Researcher: The target is a putative pterin-4-alpha-carbinolamine dehydratase from Pseudomonadota, with this sequence: MDDTRLKPEELNDALTAREGWALAEDETAITRDFKFADFREAFAFMSECALAAERLDHHPSWNNVYNRVGVSLTTHSSGGVSARDIEMSKIMDAAARRYGI

The starting minibinder is: SNITFFELAGFQIEEPGDEEEQLEIMIEVAEGHIEDLKEQAEEYLPSAVPDVEQLLEDLKKAKTINDVLEIMGSAMKIQLDVEEAAEAAANQ

Co-folded model of the target and the binder:
Amino acid sequence: MDDTRLKPEELNDALTAREGWALAEDETAITRDFKFADFREAFAFMSECALAAERLDHHPSWNNVYNRVGVSLTTHSSGGVSARDIEMSKIMDAAARRYGI
Amino acid sequence: SNITFFELAGFQIEEPGDEEEQLEIMIEVAEGHIEDLKEQAEEYLPSAVPDVEQLLEDLKKAKTINDVLEIMGSAMKIQLDVEEAAEAAANQ
Repeated sequence: MDDTRLKPEELNDALTAREGWALAEDETAITRDFKFADFREAFAFMSECALAAERLDHHPSWNNVYNRVGVSLTTHSSGGVSARDIEMSKIMDAAARRYGI
Repeated sequence: SNITFFELAGFQIEEPGDEEEQLEIMIEVAEGHIEDLKEQAEEYLPSAVPDVEQLLEDLKKAKTINDVLEIMGSAMKIQLDVEEAAEAAANQ
């Protein structure tokens, strides 16, 4: 998995395919907020994603308040968003689809 | 890896509304995950089964959200070992 910071056009193309993800104001991270029906779904989502982050060796910055999970993805060594962040975003989106999100 | 899961645990539940109810839900979800792990370990990495069984016992004693998150972190480390063993078996 490539840790190189994506060029602006590459990042824009990737984000066009990732509905719900947005570029942070300083353009060094991508973010998404997930809203679930209840805490059970949010915690199950987070648990699945935590294991996937371990497999990928790439971990989100995230928080949970009840049924909501806020996520920020960046590759610190690149100073911005890399292919690892895009791959993790795909995994998180797939996990969320289990709950109709 | 411990630092990574601790970061998830430390940021996941910032202001629980009903801590007792949330703890019960977390225990239930963790138990399901660890029981599935036990089944996989029995098939692919039997030497890990005693450790997985200990995690189930530890879960019965869990009193805080952090207790559950630490137990889940330990389970995830074992799950990676079990998955490696299962992959090795598939390649034999």

Modeller: All structures and binding changes discussed here are a model's predictions, not experimental observations.

Researcher: What does E14S+E28W do to the binder?

Modeller: It is predicted to impair binding, so the starting design stays. The binder's loop residue E14 lies against target N63 and makes a backbone hydrogen bond with N64, while E28 in helix 2 forms a salt bridge with target R40. The variant has no reliable pose. Tryptophan cannot keep that charge pairing, but either mutation could be responsible.

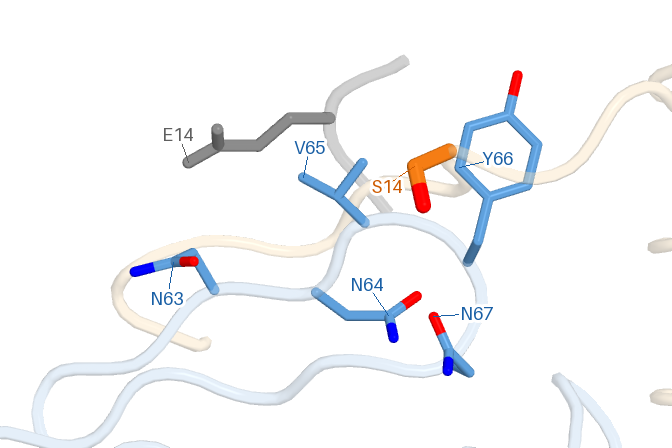
E14S on the earlier design's pose near target N63, N64 and Y66, with the old side chain gray, the new one orange and target residues blue. The close-ups each come from a single predicted structure, whose polar contacts are dashed; a bond that most other predictions lack is treated as absent in the text.

Researcher: And E14Q alone?

Modeller: That ranks better and becomes the best design so far. Q14 rests against target Y66 instead of contacting N63 and N64. Elsewhere, binder F6 gains target M46 and W62, and binder F11 reaches target N64. A neutral amide may sit more comfortably beside the tyrosine ring than a carboxylate would.

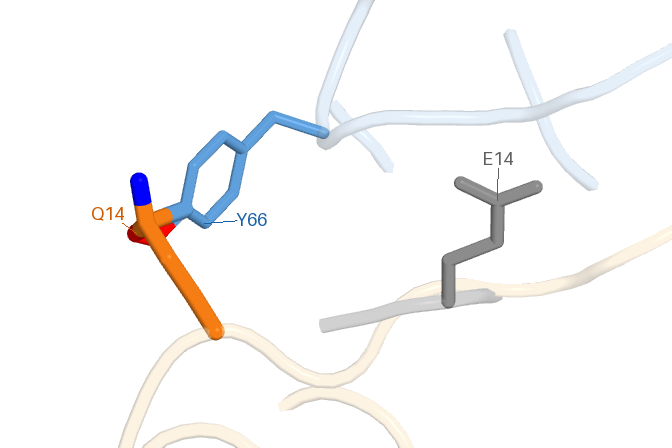
E14Q beside target Y66, with the old binder laid onto the new pose.

Researcher: What about adding A30S+M76F?

Modeller: The pair is predicted to be beneficial, and both are carried forward. In helix 4, F76 covers the same target residues as methionine: S47, A50 and L51. In helix 2, S30 grazes target F43, where alanine had no steady contact. Binder F6 loses M46 and W62. A rigid aromatic ring may suit the largely nonpolar patch under position 76, though the two mutations cannot be credited separately.

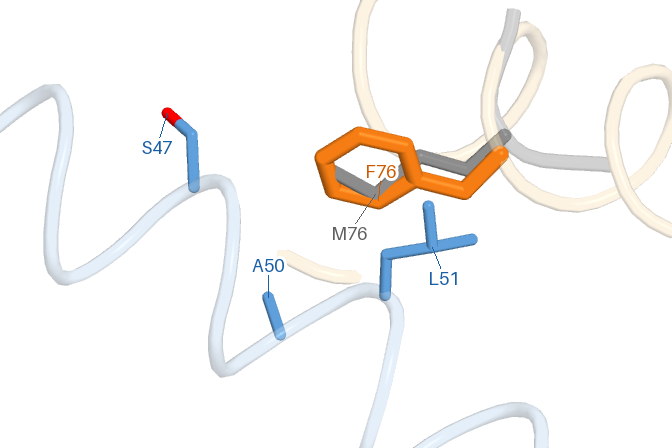
M76F with target S47, A50 and L51.

Researcher: How does Q79M fare, also in helix 4?

Modeller: It is inferior by the score and is dropped. Both side chains lie against target L51, while binder A9 loses its contact with target W62. Methionine might seem a natural partner for leucine, and the local contacts do not explain the decline.

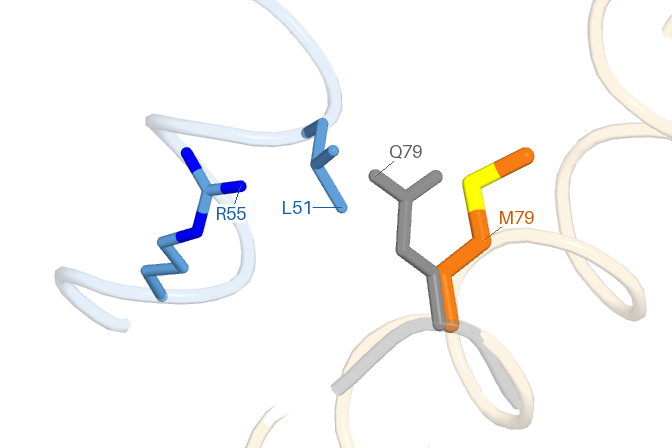
Q79M near target L51 and R55.

Researcher: What happens with Q22E+F76L+E83Q?

Modeller: It is expected to reduce affinity sharply, and the model cannot place the binder with confidence. In the best design so far, Q22 in helix 2 touches target F39, F76 covers the patch around target A50, and E83 in helix 4 pairs with target R55. The variant puts a charge beside a phenyl ring, shrinks a hydrophobic side chain and removes a salt bridge. Any of these could contribute.

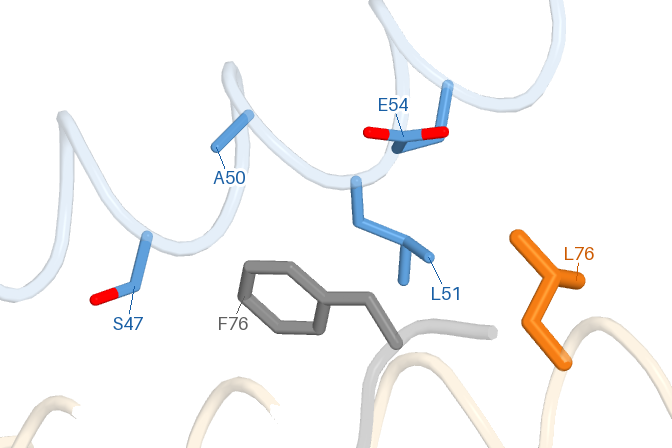
F76L on the earlier design's pose, near target S47, A50, L51 and E54.

Researcher: And L80D?

Modeller: This ranks far worse, with no dependable pose. L80, in helix 4, lies against target L51, E54 and R55. Aspartate could in principle pair with the arginine, but it probably sacrifices nonpolar packing and brings a negative charge close to E54. It is also a poorer helix former, so leucine stays.

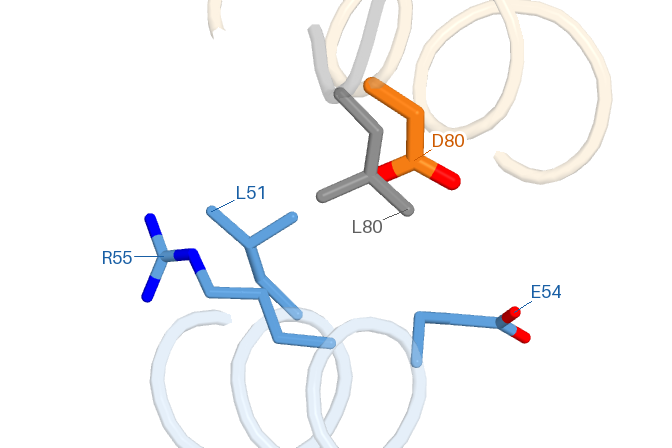
L80D on the earlier design's pose, near target L51, E54 and R55.

Researcher: What does Q22M+V52I+E84K do?

Modeller: It is predicted to improve binding and becomes the best design so far. M22 keeps target F39 and adds Y66, plausibly because a flexible nonpolar chain fits well between aromatic rings. Target Y66 also gains a backbone hydrogen bond with binder Q12 and a hydrogen bond from binder E21. Binder F6 regains target M46, while V29 loses target A44. Positions 52 in helix 3 and 84 in helix 4 make no steady target contact before or after. That points toward Q22M, but no variant isolates it.

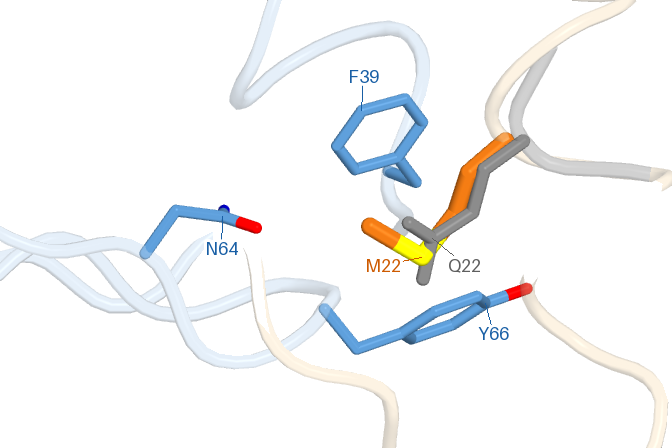
Q22M with target F39, N64 and Y66.

Researcher: How about H33I, in helix 2?

Modeller: It is superior by the score and is carried forward. Histidine and isoleucine both only brush target S47, so the contacts do not account for the gain. Isoleucine may help the binder's own packing, but that is conjecture.

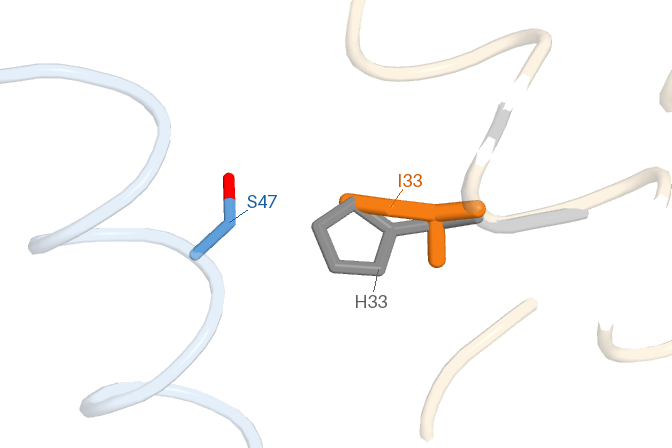
H33I beside target S47.

Researcher: What is the effect of E21A, in the same helix?

Modeller: It is predicted to be strongly deleterious. E21 both lies against target Y66 and hydrogen-bonds to it, whereas alanine makes no steady contact. Binder D18 also loses Y66, and the backbone hydrogen bonds from binder G10 to target N64 and binder Q12 to target Y66 disappear. The glutamate seems to help hold the tyrosine, and with it the pairing between the two proteins' backbones.

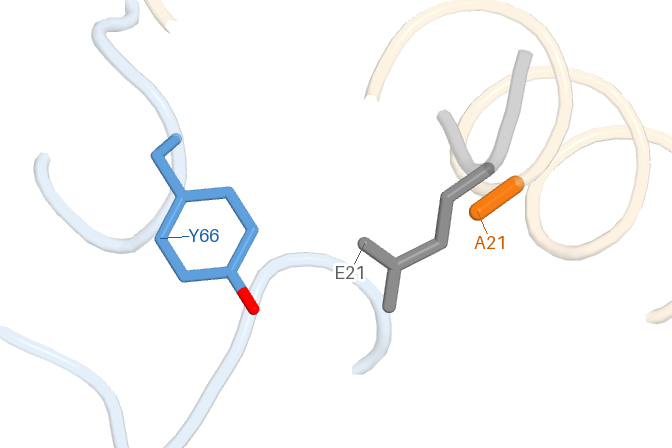
E21A near target Y66.

Researcher: And F11H, in the binder's loop?

Modeller: That is expected to reduce affinity greatly, and no trustworthy pose emerges. F11 nestles among target F39, F43, M46 and N64. Histidine keeps a ring, but a smaller and more polar one, whose nitrogens would probably lack hydrogen-bond partners in this mostly hydrophobic site.

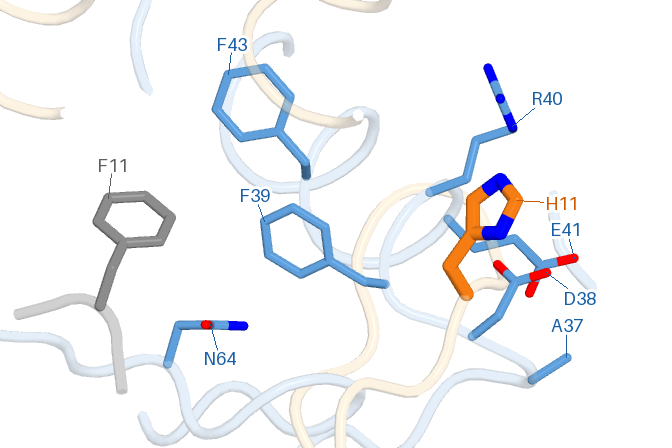
F11H on the earlier design's pose, near target F39, F43 and N64.

Researcher: What comes of E7S+Q12K+Q79M?

Modeller: It ranks far worse. Position 7 in helix 1 has no steady target contact either way, and M79 still touches target L51. In the loop, K12 keeps its contact with target V65 and its backbone bond to N64, but loses the one to Y66. Binder D18, E21 and M22 also stop packing against that tyrosine. Q79M was already unfavorable in an earlier design, though this variant cannot apportion the blame.

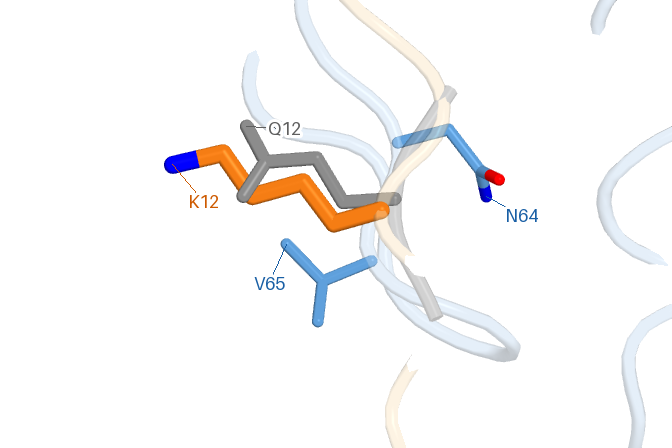
Q12K, within the triple variant, beside target N64 and V65.

Researcher: What about F11W+E21V?

Modeller: It is predicted to impair binding severely, and the binder shifts on the target. W11 keeps target F43 and M46 and reaches W62, but gives up F39 and N64. V21 has no steady contact, so the hydrogen bond to target Y66 is gone. Binder Q14 picks up target V65 as Q12 loses it, and the backbone bonds from binder G10 to N64 and Q12 to Y66 break. Tryptophan may be too bulky, but losing E21 was very costly by itself and could explain much of this.

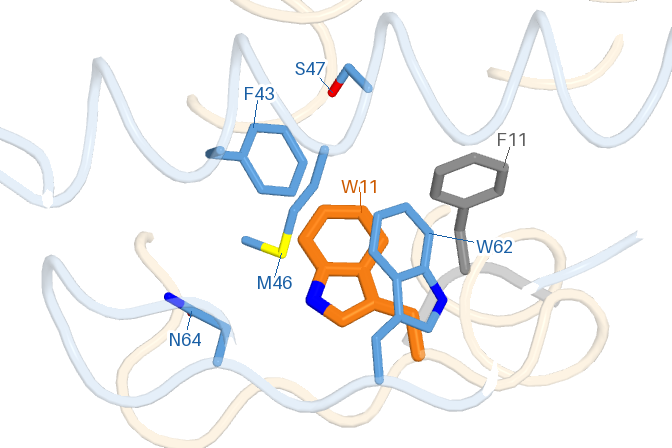
F11W near target F43, M46 and W62, with the old binder laid onto the new pose.

Researcher: And Q12K by itself?

Modeller: It is predicted to be neutral, so Q12 stays. Lysine preserves the backbone hydrogen bonds with target N64 and Y66 and the packing on V65. Main-chain bonds need no particular side chain, which probably explains the tolerance. The earlier triple variant's decline therefore likely involves E7S, Q79M or the combination.

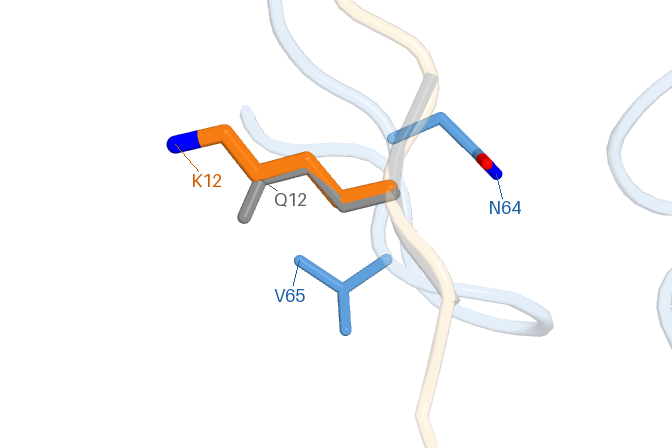
Q12K alone, beside target N64 and V65.

Researcher: How does S30D+E83M rank?

Modeller: Far worse, and its pose is too uncertain to interpret. S30 sits at the edge of target F43, an unpromising place for a charge, and methionine cannot replace the salt bridge from E83 to target R55. Both variants that remove E83 fare very poorly, but both carry other mutations, so its importance remains an inference.

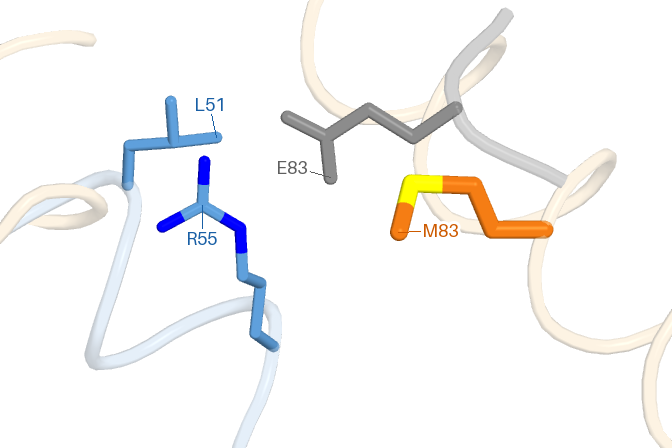
E83M on the earlier design's pose, near target L51 and R55.

Researcher: What does M26I do, in helix 2?

Modeller: It is expected to reduce affinity and is not kept. Isoleucine touches the same target residues as methionine, F39 and F43, so no lost contact explains this. Perhaps the longer, unbranched methionine adapts better to the two rings.

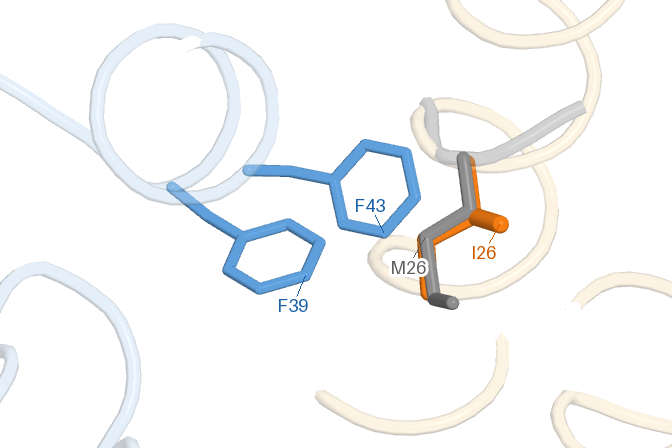
M26I with target F39 and F43.

Researcher: And Q12L+D18A+M26A?

Modeller: That is far inferior by the score, and the pose moves. L12 loses the contacts with target N64, V65 and Y66, and A18 in helix 2 no longer reaches Y66. A26 loses target F39 and only skims F43. Binder F11 also comes away from both phenylalanines, and G10 loses its backbone bond to target N64. Shortening two side chains probably removes support around the aromatic cluster, although individual effects cannot be separated.

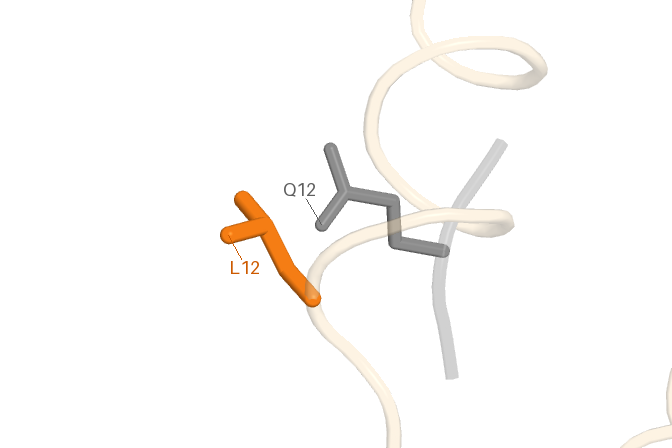
Q12L with the old binder laid onto the new pose, where no target residue is close enough to be drawn.

Researcher: Which design is best overall?

Modeller: The one carrying E14Q+Q22M+A30S+H33I+V52I+M76F+E84K. It ranks far better than the start and has a confidently predicted interface. Its sequence is: SNITFFELAGFQIQEPGDEEEMLEIMIEVSEGIIEDLKEQAEEYLPSAVPDIEQLLEDLKKAKTINDVLEIMGSAFKIQLDVEKAAEAAANQ

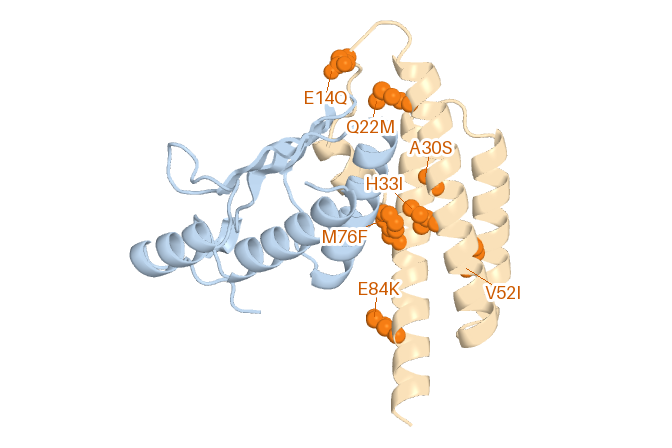
The final complex, with the target pale blue, the binder pale orange and side chains that differ from the start as orange spheres.

Researcher: What does this target want from a binder?

Modeller: The predictions favor hydrophobic cover for target F39, F43 and M46, centered on phenylalanine at binder position 11 and supported by M22, I25, M26 and V29. Alongside it, they favor backbone hydrogen bonds from binder A9, G10 and Q12 to target W62, N64 and Y66, with lysine also tolerated at 12. Target Y66 is best surrounded by binder Q14, D18, M22 and especially the hydrogen-bonding E21.

On the target's helical face, the preferred design sets F5, F6 and F76 against A50, Q79 against L51, and nonpolar L80 against E54 and R55. Binder E28 and E83 pair with target R40 and R55, although neither is tested alone.

The predictions argue against histidine at binder position 11, aspartate at 80, alanine at 21 and isoleucine at 26. Nor do they reward greater hydrophobicity everywhere, since methionine ranks below glutamine at 79.